# Mutating a minibinder against an NYN domain protein

The target is an NYN domain-containing protein from Deltaproteobacteria bacterium GWB2_55_19.

Target sequence: MKHDGEKRKGHVAEERVALFVDGGNMFYAQMNNGWFIDWEKAYRYFGSRKKMSGAFFFTAYPPASEVEKISRYHAFRKALIYSGYNVIDKEVKVLPDKIKGNMDVEIAFRLLTEIDRYDELVFFGGDSDFVVVFNHLKNLGKKIICVGRSDMTSLEIRNVATAFHDLNDLKGYLMMKDRRCGNGNR

Starting binder: MSPKLRRALRGLEAAIRERQEHEREMAAAGRDGNSPEINLRIIQLLVEIAENGDQATFRRYVRFLRQ

The predicted pose of the binder on its target:
């Protein structure tokens, strides 16, 4: 509502940022890091200097038959919502302990439906499927900040992004320092 | 509506149905229903529609992603 109101002189002076999180990608990135991302800190970090137009967290959840896992997921989802994220989620139809659903289609769709609401994208992820989306965004003059692990981010994504930040370079800003429920979809 | 846009919209509807059917078939077989090839095709179609349509047209297809 407020960010739809009176515009400042040129959007260059006050850019709108959208935060998109590929939760499945970030689940494995966190395992490889050896530390958990505090998603509230991530929200604040990327929204502190720019107008946050929206934050979107994409994740899969286990079937209801996985009682303990679904209970942990509900707590995680609640914490994300409290932090300011719009949670877009999908049930995993087949669940061994390691499976998370692929949300690439849902992410791409939301990137495109929100396109008039952001000037800069902060994207936690690195799947090469998004190259075609990122090229479209860049043709429209959007800035793309990609955040992920260097060894888990496709070269194509790193080349099309305006900037790339390795998660370990952001550890001091993003690390969860206590044992909160950050593993709802494991 | 241009013929190119109409073809892309028909292609998207077909690809979403294909994804859903693949997911059902794999679930029935106890397998992972993810198909990178189908996902990429859908994503490419979404971009084509975004390039050739307006935002209102694009939003009308939201329901296909909830399936």

Every structure and outcome here is a computed prediction, unconfirmed by experiment.

## Step 1

Does L46→W + Y61→M in the binder hold the target more firmly than the starting design does?

No, far less firmly by prediction, so the start remains the working design. On binder helix 2, L46 rests against target F109; tryptophan keeps that contact and adds target L112. M61 loses tyrosine's faint touch on F109. These contacts hardly explain so large a fall.

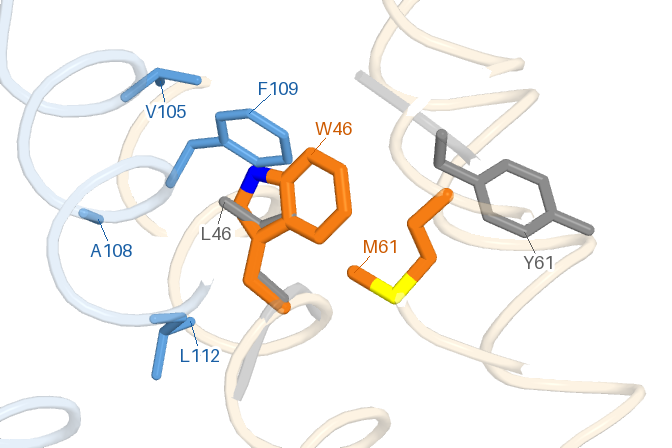
L46→W + Y61→M near target F109 and L112, with old side chains gray, new ones orange and target residues blue. Dashes in these pictures mark polar contacts in a single prediction; a bond that most other predictions lack is treated as absent in the text.

## Step 2

Is R31→A + I43→T worth making?

Probably not; binding is predicted to fall, and the pair is dropped. Binder I43, on helix 2, lies against target D104, V105 and A108, while the smaller, polar threonine reaches only A108. That loss probably matters more than loop position 31, which only grazes the target either way.

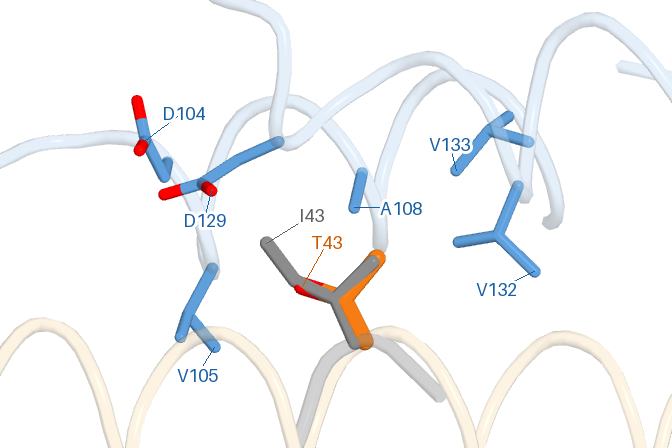
I43→T beside target D104, V105 and A108.

## Step 3

Would the R19→Y + I42→V variant lose grip on the target?

Yes, its modelled grip loosens, and it is set aside. On helix 1, R19 touches target V105 and forms a salt bridge with target E106; tyrosine finds no stable partner here. Binder E23 also loses its bridge to target K90. V42 still meets V105, so the lost charge pairs are plausible causes.

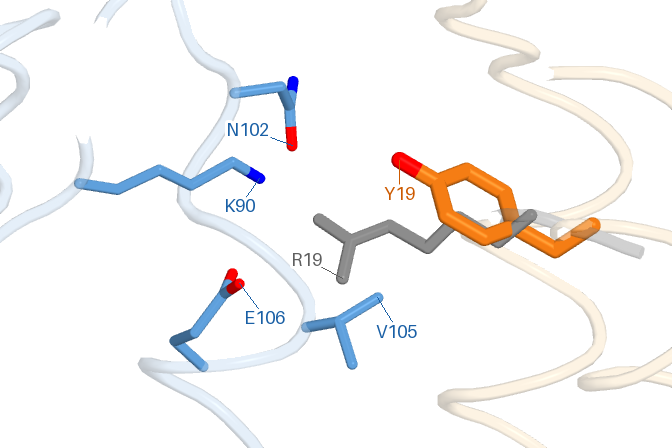
R19→Y near target K90, V105 and E106.

## Step 4

Does R19→M + P36→L + V62→F bind the target more firmly than the working design?

No, predicted binding is weaker, so nothing is kept. M19 gives up arginine's contacts, and binder E23 again parts from target K90. L36 only brushes target D129, and F62 meets target F109 as valine does, apparently offering little compensation.

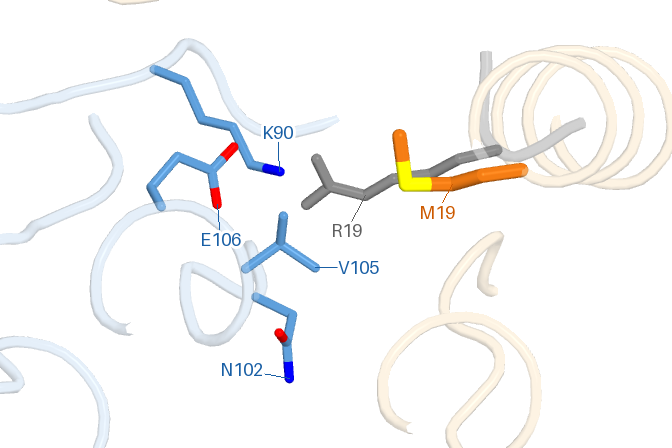
R19→M near target K90, V105 and E106.

## Step 5

Would N34→P + I42→D + F58→M pay off?

Probably not; a steep fall in binding is predicted, and all three are discarded. In the working design, N34 contacts target N102, I42 target V105, and F58 target F109, L112 and T113. The variant cannot be placed reliably, so its contacts are unknown. A charge facing nonpolar V105 is one possible cost.

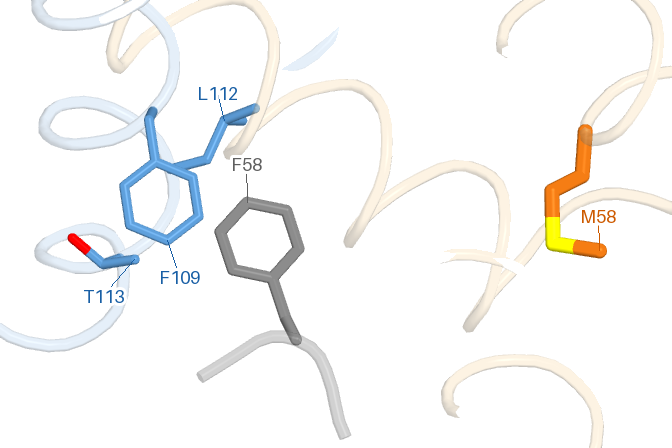
F58→M laid onto the earlier pose, near target F109, L112 and T113.

## Step 6

If L5→R + I16→F were made, would the binder's grip loosen?

No, it is predicted to tighten, and this becomes the working design. Neither original helix 1 residue holds the target steadily, nor does R5. The larger F16 reaches target V105, plausibly extending the nonpolar interface, though the mutations are not tested separately. Binder A50 and L65 gain contacts with target L112 and E106 respectively, while binder Q55 loses its hydrogen bond to L112's backbone.

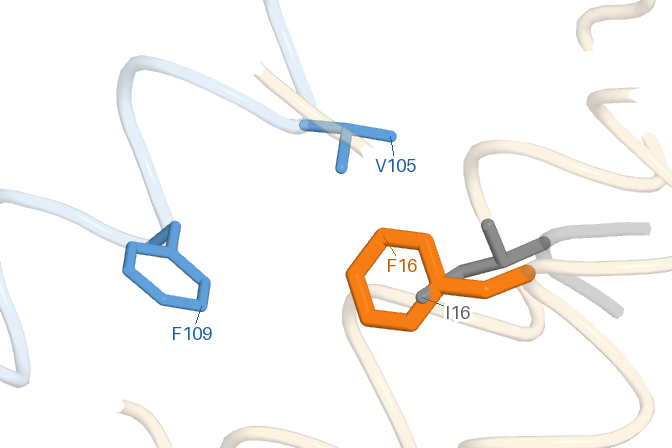
I16→F beside target V105 and F109.

## Step 7

Is the target held more firmly after A27→L + N39→R?

No, less firmly in the model, so neither is kept. L27 newly reaches target K93. On helix 2, N39 hydrogen-bonds to target N102 and touches target V105; arginine instead lies along N102 and forms salt bridges with target D104 and D129. However, binder F16 and R19 leave V105, and R19 loses target E106, perhaps outweighing those gains.

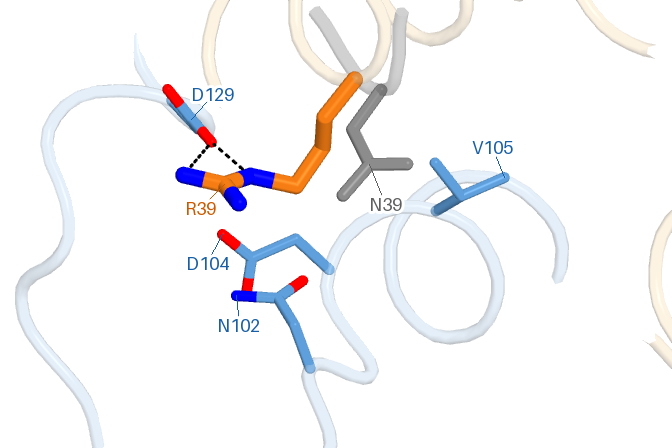
N39→R among target N102, D104, V105 and D129.

## Step 8

Is H22→W + A27→L + N39→R worthwhile?

Probably not; predicted binding drops, and the working design stands. Like histidine, W22 has no lasting target contact. L27 and R39 repeat their gains, and binder I43 adds target D129, but binder E23 and N34 lose target K90 and N102 respectively. New contacts again seem to come at the expense of old ones.

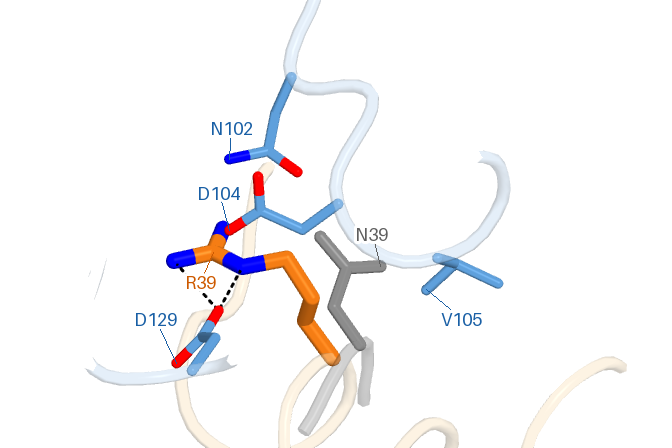
N39→R with target N102, D104, V105 and D129.

## Step 9

Would N39→S + I43→R cost the binder grip?

Yes, a great deal by prediction, and it is discarded. S39 keeps the hydrogen bond to target N102, and R43 forms salt bridges with target D104 and D129, yet both positions lose target V105. Even with added hydrogen bonds to the target backbone, polar contacts appear unable to replace that nonpolar fit.

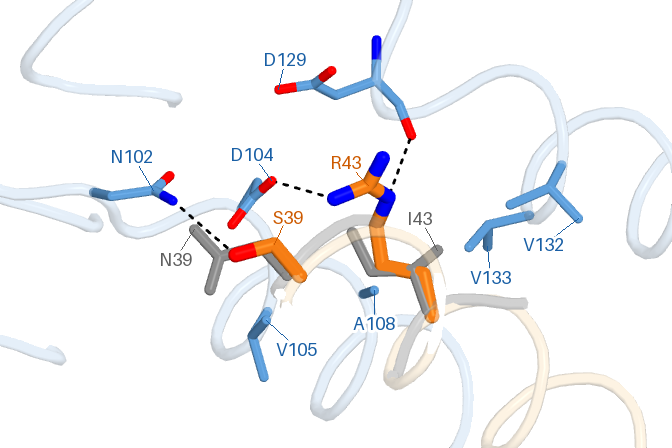
N39→S + I43→R near target N102, D104, V105 and D129.

## Step 10

Does N39→K + I42→L leave the target more firmly bound?

No, computed binding is far weaker, so both are dropped. K39 trades the hydrogen bond to target N102 for salt bridges with target D104 and D129. L42 stays against target V105, while binder L65 loses target E106. The hydrogen bond may matter, but the size of the fall is unexplained.

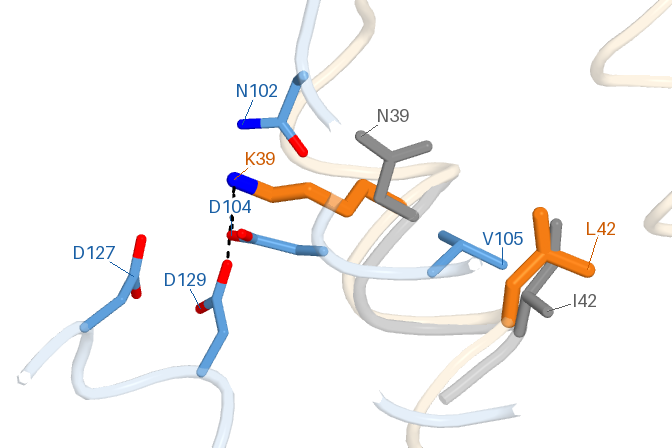
N39→K + I42→L near target N102, D104, V105 and D129.

## Step 11

Is R19→Y + N39→R + E51→V worth making?

Probably, yes. A gain in binding is predicted, and all three enter the working design. The binder shifts position. Y19 touches target V105 and hydrogen-bonds to target E106, replacing the salt bridge and removing a positive charge near target K90. R39 retains asparagine's contacts with target N102 and V105, despite the like charge of target K100. V51, like glutamate, meets target H136.

Binder R5 now pairs with target D116 and hydrogen-bonds to the backbone of target L112, while binder F16, E23 and N34 lose V105, K90 and N102 respectively. Since Y19 and R39 each appear in earlier losing variants, any benefit from them probably depends on the surrounding sequence and pose.

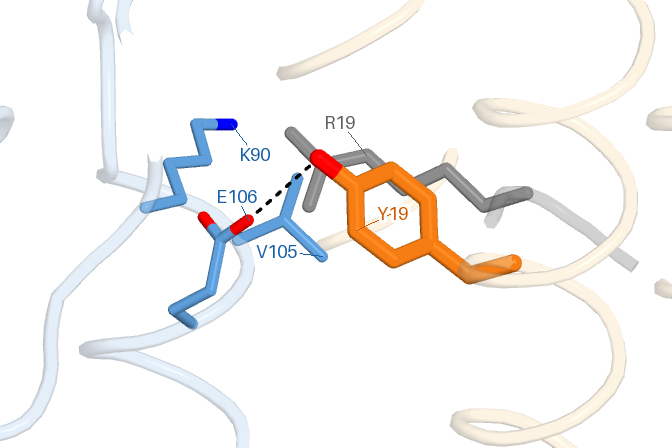
R19→Y near target K90, V105 and E106, with the old binder laid onto the new pose.

## Step 12

If L9→T + E23→W + N34→Y were made, would grip be lost?

Yes, the predicted grip loosens, and none is kept. L9's contact with target T113, E23's salt bridge with target K93 and N34's light touch on target K100 all vanish. Binder R5 also loses its backbone hydrogen bond. Binder L40 gains target D129, apparently too little in return.

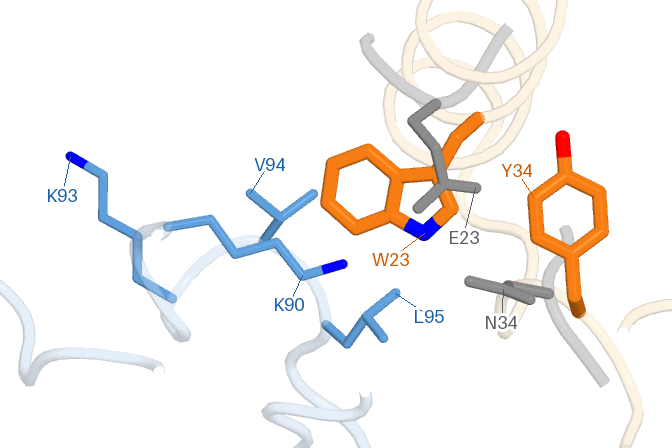
E23→W + N34→Y near target K90, K93 and L95.

## Step 13

Does M1→A + L40→M + I42→L give a firmer hold than the working design?

No, the modelled hold is about as firm, and the working design stays. M40 sits closer against target D129, L42 eases away from target V105, and A1 loses a faint contact with target D116. Binder R39 gains salt bridges with target D104 and D129. Gains and losses may simply cancel.

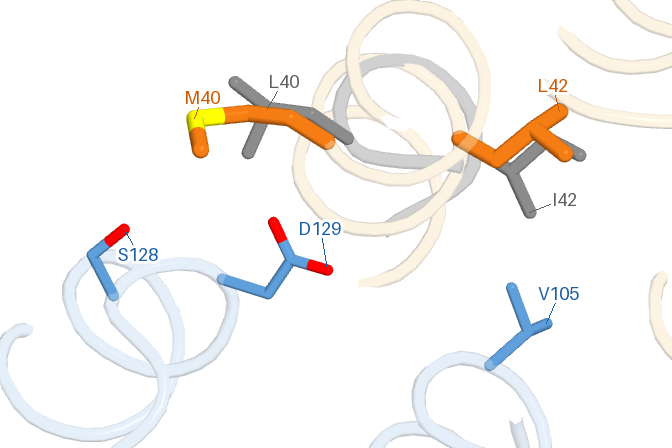
L40→M + I42→L beside target V105, S128 and D129.

## Step 14

Would R5→N + L40→I be worthwhile?

Probably not; predicted binding falls sharply, and both are dropped. Short, neutral N5 loses arginine's links to target D116 and L112. The binder shifts: position 40 moves from grazing target D129 to lying against target V105 and E106, and binder L9 and L12 lose contacts. R5 may anchor helix 1, although L40→I could also drive the move.

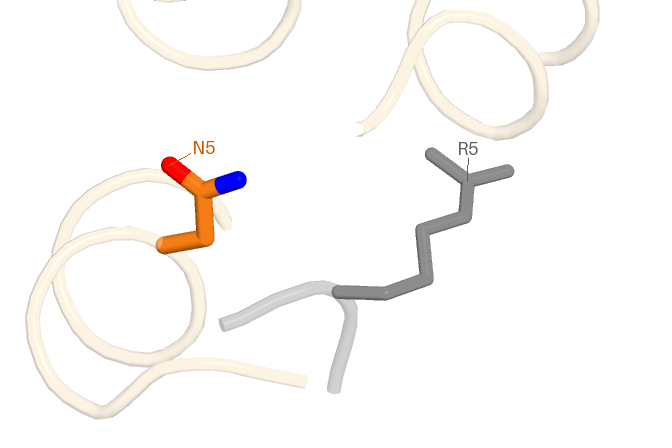
R5→N, with the old binder laid onto the new pose and no target residue close enough to draw.

## Step 15

Would the R5→A + E13→L + L46→K variant lose grip?

Yes, its expected grip is far looser, and it is set aside. No dependable pose emerges, so only the old contacts offer clues. Alanine cannot reproduce R5's salt bridge with target D116, and lysine puts a charge where L46 meets target F109. Either could hurt; binder E13 only skims that ring.

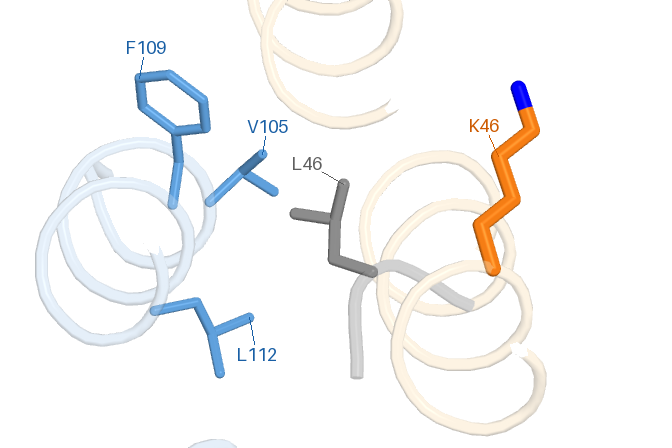
L46→K laid onto the earlier pose, near target V105, F109 and L112.

## Step 16

Is the target bound more firmly with Y19→F + R39→N?

No, about as firmly by prediction, so the working design is unchanged. F19 keeps target V105 but lacks the hydroxyl that bonds to target E106. N39 preserves the hydrogen bond to target N102 and the V105 contact, while binder E23 regains target K90. Neither the hydroxyl nor arginine's charge seems essential when they are removed together.

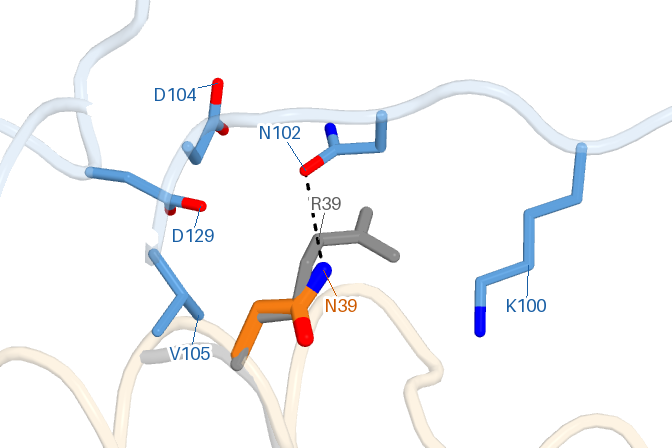
R39→N near target K100, N102 and V105.

## What this target wants from a binder

The best design comes from step 11 and carries L5→R + I16→F + R19→Y + N39→R + E51→V. It is predicted to bind far better than the start, with a confidently modelled interface.

Final binder: MSPKRRRALRGLEAAFREYQEHEREMAAAGRDGNSPEIRLRIIQLLVEIAVNGDQATFRRYVRFLRQ

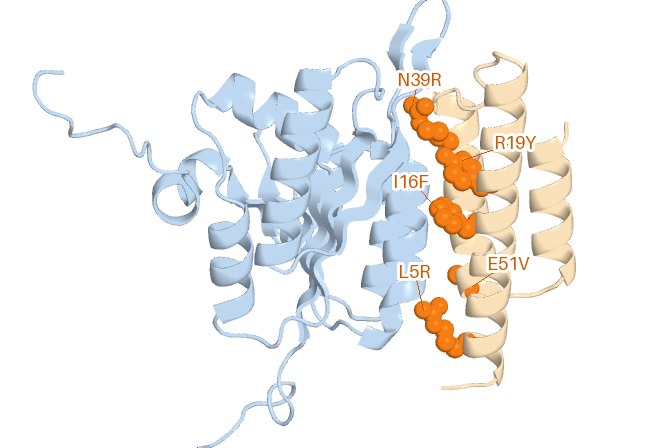
The final complex, with the target pale blue, the binder pale orange and side chains changed from the start as orange spheres.

The predictions favor nonpolar coverage of the target helix bearing V105, A108, F109, L112 and T113. The binder supplies L9, L12, F16 and an aromatic residue at 19 from helix 1, and I42, I43, L46, V47 and A50 from helix 2. Binder V47 and V51 also meet target H136.

Around this core, they favor arginine at binder position 5 facing target D116, and arginine or asparagine at 39, hydrogen-bonding to target N102 while touching V105. The binder's acidic E23 pairs with target K93, and its D32 with target K98 and K100.

Although the mutations come in groups, the predictions argue against polar or charged residues at binder positions 42, 43 and 46, against shortening R5, and against pursuing salt bridges to target D104 and D129 at the cost of existing contacts.